# Side-chain changes in a minibinder for a TlpA family reductase

The target was a TlpA family protein disulfide reductase from Leifsonia.

Target sequence: MPNNKPALFYFFTASCSSCVTGAKSVGAGVAKAGSGVQAVAVDLDPGEPVNIINGFMQDVGNPPLSVVRDDGTLLKRFNVDALGLTMVLDRAGRVVYRGVDPSAAQTAQAIAAAGS

Starting binder: NDNEVDDLIDAIKNPELQEMARRVLVAGLEVKASQSSGERRANMRKLRRHMRRFRRQVARYGTPKEKRLARRILRKYRRVLRRAAQ

Computed backbone of the complex, before any changes:
Amino acid sequence: MPNNKPALFYFFTASCSSCVTGAKSVGAGVAKAGSGVQAVAVDLDPGEPVNIINGFMQDVGNPPLSVVRDDGTLLKRFNVDALGLTMVLDRAGRVVYRGVDPSAAQTAQAIAAAGS
Amino acid sequence: NDNEVDDLIDAIKNPELQEMARRVLVAGLEVKASQSSGERRANMRKLRRHMRRFRRQVARYGTPKEKRLARRILRKYRRVLRRAAQ
């Protein structure tokens, strides 16, 4: 069986100015966890092309999150109701953290809790 | 209420109309997240633009059910615009 680990989702758009600060904080928390988490930054706006998303990621320091463009599946699954929403799931897929714009410490703590 | 909009969008069978409704939803989140009056006004303009496009395409291509779903979705985002204008 492949080794499963906690998952982190960060929901944003490239036009969201508050998401700049949030992505930096979440990114710092993910960096502390290293390979102990699979972290994904989810762009919710279908009208944002890859080059615009990449520019956003550069502006926030290229944090260690993979980038995906949502087709509506994650928006629906997690009932995303705010930009900057951060979700951490344990290895069983249970939500162990849900918050908007967590600090780096809050992010790292949520990842650690999801891994135990 | 946020679950209600997600359910309404999910019920749209035409995938192109569903994506347009999702663009309305996301533009609404951007209005709510605005940190300055200038950002809020720009995001409101974007939301209005997506709402107009969605309304036009549903009127042209939507089933009667999709037209009813769109009216409910658009009513919610007209409320978002009114609150943001205050």

All structures and effects on binding were computed, and none was confirmed by experiment.

## E39K

In the first parent, the starting design, E39 on helix 3 hydrogen-bonded to target S17. Carrying E39K, the mutant was predicted to be a far weaker binder. Lysine only rested against S17, although the binder's A33 and Q35 gained backbone hydrogen bonds to that serine. The site probably favored a side chain that accepts a hydrogen bond, which lysine cannot do.

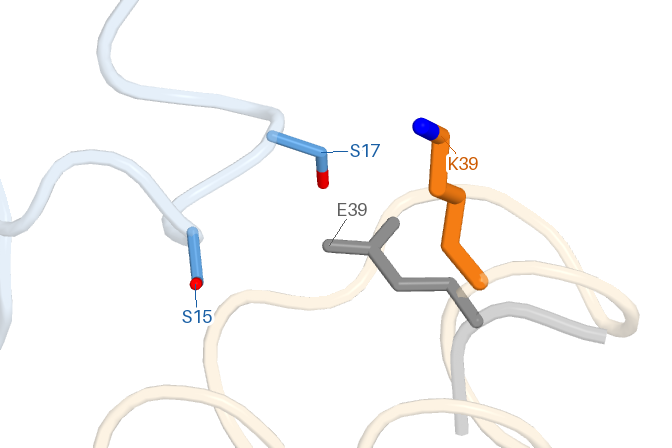
E39K near target S15 and S17, with the old side chain gray, the new one orange and target residues blue. Only one of the repeated predictions is pictured each time, with dashes for its possible hydrogen bonds; the text goes by what most predictions agree on, which may be fewer bonds.

## R22Q and L29V

On binder helix 2, R22 hydrogen-bonded to the backbone of target D71 and touched D71 and G72, while L29 lay against target D81 and L83. Predicted binding with R22Q and L29V worsened sharply. The mutant could not be placed reliably on the target, and this pair alone could not show which shortened side chain was responsible.

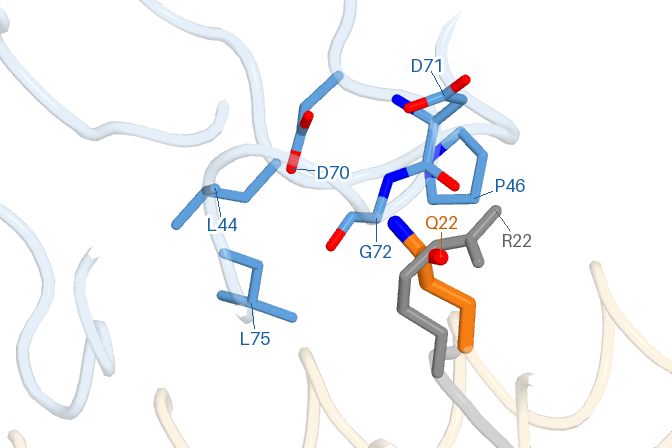
R22Q near target L44, P46, D71, G72 and L75.

## L25H

Binder L25, on helix 2, leaned on target L75. For the L25H mutant, the computed strength of binding persisted, and the parent was kept. Histidine still met L75, suggesting that this contact tolerated a polar side chain.

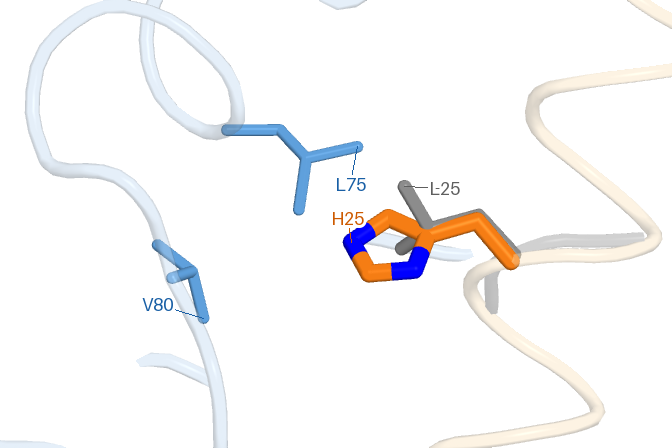
L25H beside target L75 and V80.

## L29V

The binder's L29, which contacted target D81 and L83, was next changed alone. According to the prediction, the L29V mutant bound far worse than the parent. No dependable bound arrangement emerged. Valine, shorter and branched near the backbone, probably could not fill leucine's place. This change sufficed for a large loss without R22Q.

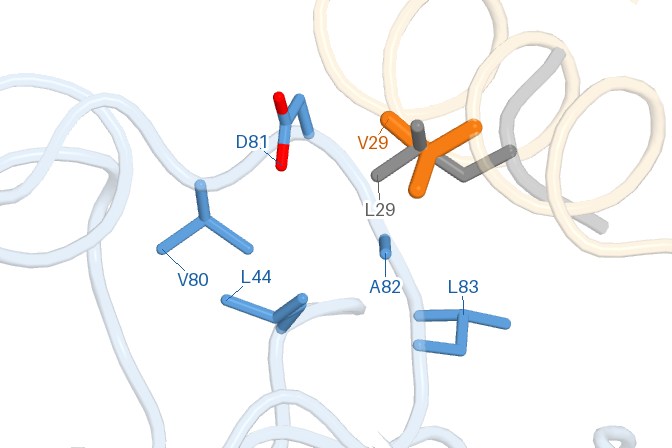
L29V among target L44, V80, D81, A82 and L83.

## N43K

N43, on binder helix 3, had no lasting contact with the target. With N43K applied, predicted binding was enhanced, and this mutant became the parent. Lysine lay against target S15 and hydrogen-bonded to its side chain and backbone. Its longer reach may have helped, although the hydrogen bonds were not necessarily the cause.

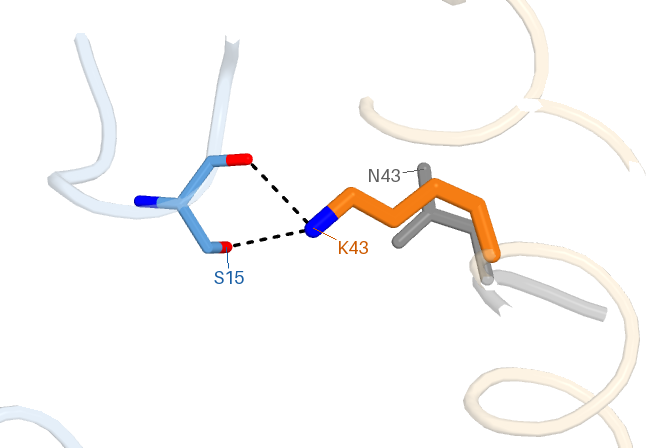
N43K beside target S15.

## E30W

E30, on binder helix 2, hydrogen-bonded to target T13 and S15 and touched T13 and L83, despite the nearby negative charges of target D45 and E48. Carrying E30W, the mutant was expected to be a much weaker binder than the parent. Its position on the target was uncertain. Tryptophan lacks the carboxylate that served both hydroxyl groups, and may also have been too bulky.

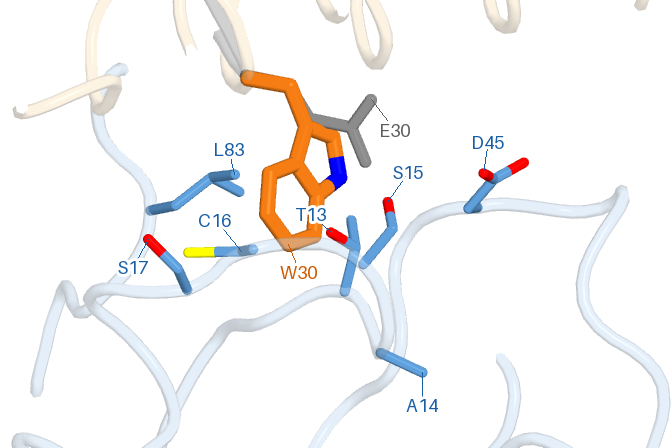
E30W, laid onto the parent's pose, near target T13, S15, D45 and L83.

## E19K and E39K

Binder E19, on helix 2, rested on target P46, and binder E39 hydrogen-bonded to the side chain and backbone of target S17. Modelled binding with E19K and E39K worsened greatly. Both lysines touched their partners, but the hydrogen bonds from position 39 vanished, and binder E30 and K43 each lost one to target S15. E39K had been very costly alone, so it could account for the result.

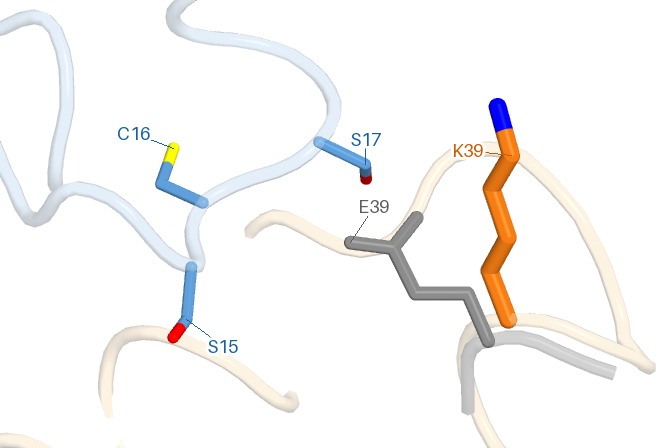
E39K near target S15, C16 and S17.

## L25K

Binder L25 contacted target L75 in this parent too. For the L25K mutant, the predicted strength of binding stayed about the same. Lysine kept that contact and added a hydrogen bond to the backbone of target V80, with no net benefit. Its hydrocarbon stem probably stood in for leucine.

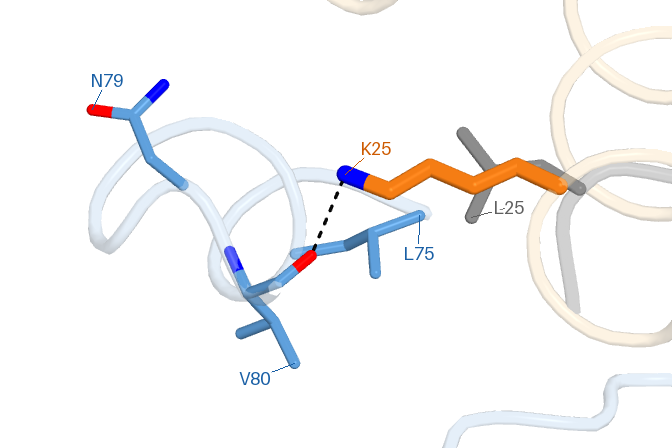
L25K beside target L75, N79 and V80.

## E30V

Binder E30 linked target T13 and S15 through hydrogen bonds. According to the prediction, the E30V mutant bound much worse than the parent. Valine retained only the contact with target L83. Binder K43 also lost a hydrogen bond to S15, and binder K46 its salt bridge to target D45. With both a large and a small nonpolar replacement faring badly, glutamate's hydrogen bonds seemed to outweigh any repulsion from nearby acids.

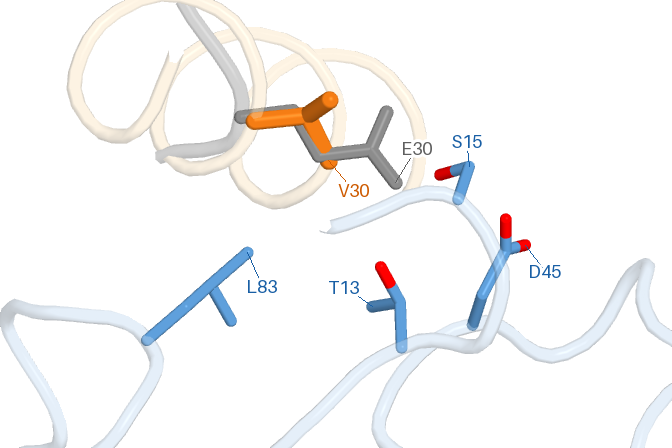
E30V among target T13, S15, D45 and L83.

## K43E

Binder K43 lay along target S15 and formed hydrogen bonds with it. With K43E applied, binding was predicted to be reduced. Glutamate only grazed S15, and the salt bridge from binder K46 to target D45 disappeared. Another negative charge may have been unwelcome in this already acidic region.

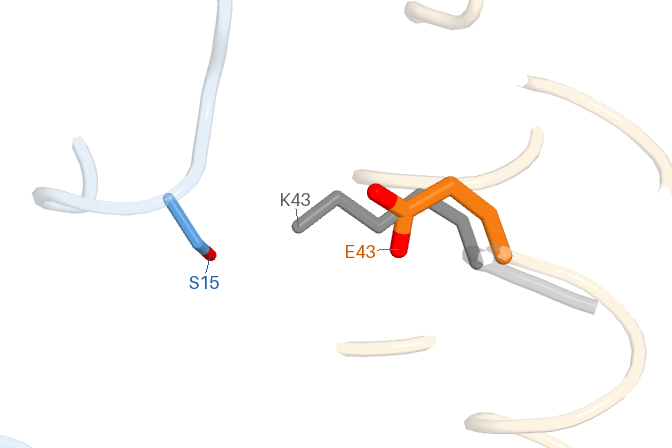
K43E beside target S15.

## E19Y

Binder E19 sat against target P46. Carrying E19Y, the mutant was predicted to bind about as well as the parent. Tyrosine still covered the proline. Binder R23 gained a salt bridge to target D45, while binder E30 and K43 each lost a hydrogen bond to target S15, and these shifts may have offset one another.

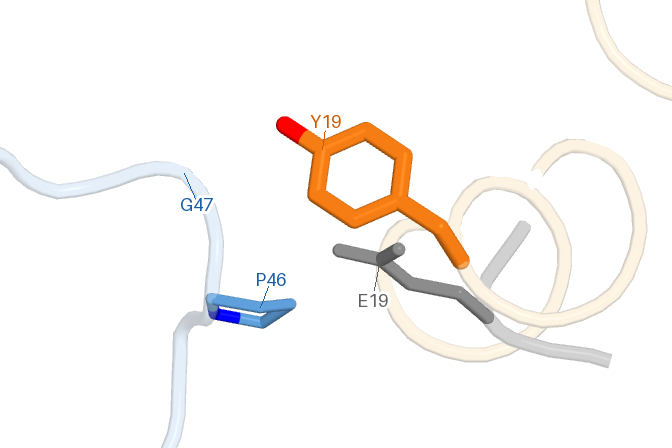
E19Y beside target P46 and G47.

## K43F

Binder K43 offered target S15 both hydrogen bonds and close packing. Computed binding with K43F held, and lysine stayed in the parent. Phenylalanine lay against S15 without hydrogen-bonding to it, and binder E30 lost its bond to that serine too. Covering S15 was apparently enough, with no need for a positive charge.

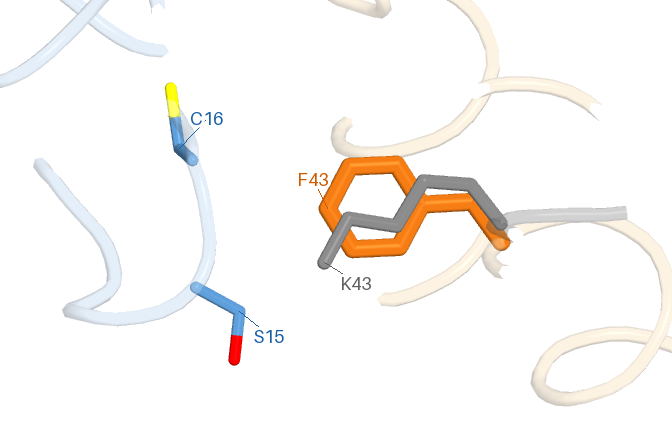
K43F beside target S15 and C16.

## D2N and D6L

On binder helix 1, D2 had no consistent target contact, and D6 only brushed target N79. For the mutant with D2N and D6L, the predicted strength of binding grew, and it became the parent. N2 hydrogen-bonded to the backbone of target V80 and touched D81, while L6 settled against target L75, K76 and N79. Leucine plausibly added nonpolar packing, and asparagine removed a negative charge near D81, but neither change was tested alone.

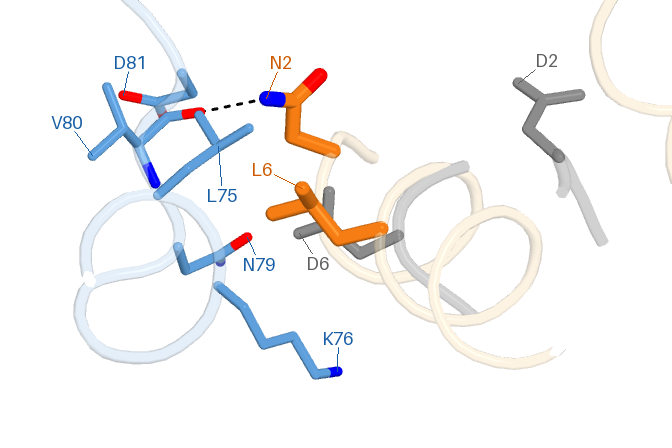
D2N and D6L beside target L75, K76, N79, V80 and D81.

## L29D

Binder L29 still rested on target D81 and L83. According to the prediction, the L29D mutant bound far worse than the parent. Aspartate reached only L83, and the binder's L6, A33 and K43 also lost contacts. Like valine, it was probably a poor fit for leucine's space, and it also brought a like charge toward D81.

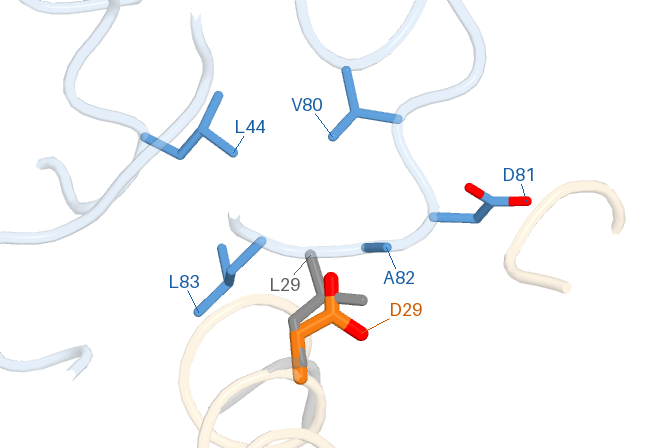
L29D among target L44, V80, D81, A82 and L83.

## D10S

D10, on binder helix 1, touched target K76. With D10S applied, modelled binding was maintained, and the parent was unchanged. Serine scarcely reached K76, so the original contact probably contributed little.

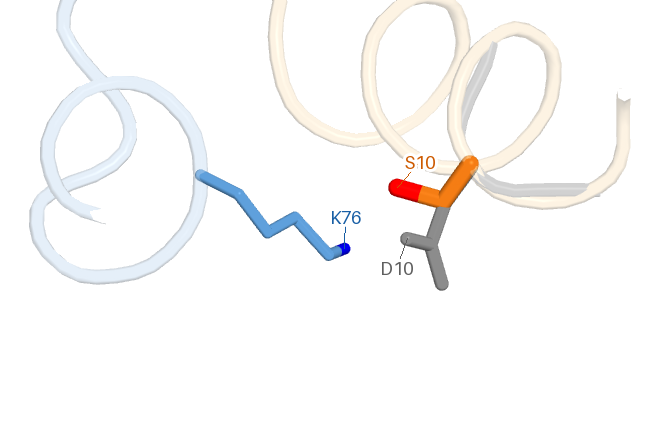
D10S beside target K76.

## K43N and Q57E

On binder helix 3, K43 hydrogen-bonded to target S15, whereas Q57 had no regular partner on the target. Carrying K43N and Q57E, the mutant was predicted to be comparable to the parent and was not adopted. Neither new residue held a contact, and binder E30 lost its hydrogen bond to S15. The contacts did not explain why undoing N43K cost nothing evident here. The strengthened helix 1 contacts or Q57E may have compensated.

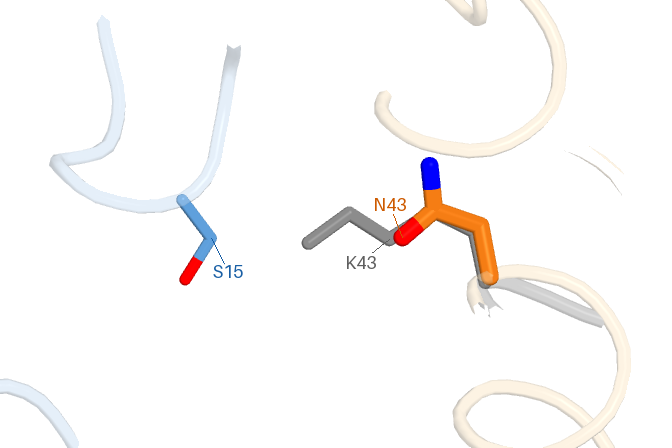
K43N beside target S15.

## E19M

Binder E19 again lay on target P46. Predicted binding with E19M held steady. Methionine preserved the contact, and new hydrogen bonds from binder K32 to the target D81 backbone and binder Q35 to target S17 brought no net gain. As with tyrosine, the proline seemed indifferent to which side chain covered it.

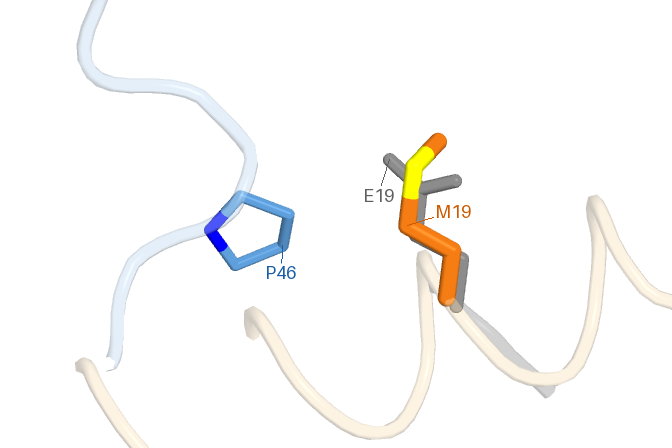
E19M beside target P46.

## L6S and K43R

Binder L6 contacted target L75, K76 and N79, and binder K43 hydrogen-bonded to target S15. For the mutant with L6S and K43R, the computed strength of binding shrank. Serine made no lasting contact, arginine kept only the bond to the S15 backbone, and binder E30 lost its bond to S15. Lost leucine packing was a plausible cause, though the two changes were not separated.

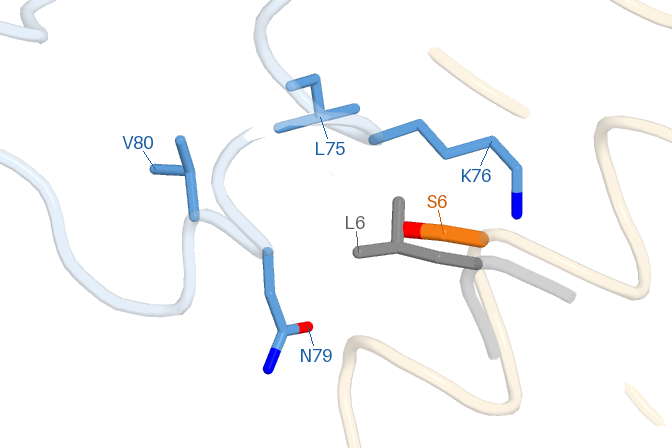
L6S near target L75, K76, N79 and V80.

## What the predictions favor

The best design carried D2N, D6L and N43K. Its interface was modelled with confidence, and it was predicted to bind better than the starting design.

Final binder: NNNEVLDLIDAIKNPELQEMARRVLVAGLEVKASQSSGERRAKMRKLRRHMRRFRRQVARYGTPKEKRLARRILRKYRRVLRRAAQ

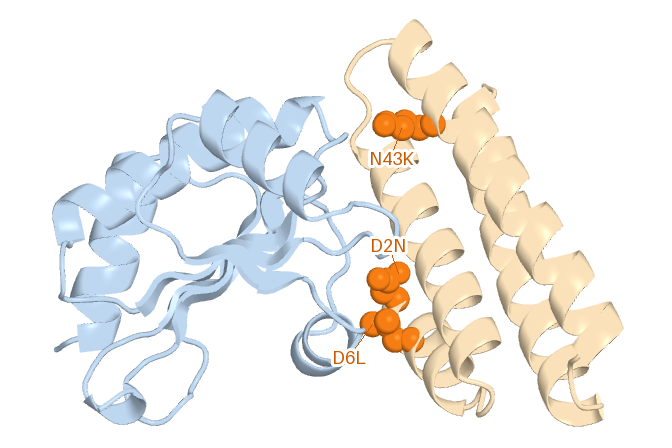
The final complex, with the target pale blue, the binder pale orange and the changed side chains as orange spheres.

The predictions depended most on three binder positions. They favored leucine at 29, against target D81 and L83, glutamate at 30, hydrogen-bonded to target T13 and S15, and glutamate at 39, hydrogen-bonded to target S17. Every replacement tried at these positions caused a large predicted loss.

Gains came where the binder had made little contact. Asparagine at 2 and leucine at 6 were favored as a pair along the target stretch from L75 to D81. At binder position 43, lysine or phenylalanine could cover target S15, although lysine's advantage was not evident in a later double mutant. Binder positions 10, 19 and 25 tolerated the single changes tried, without benefit.

The predictions argued against shortening or charging binder residue 29, making 30 nonpolar, reversing the charge at 39 and placing an acid at 43.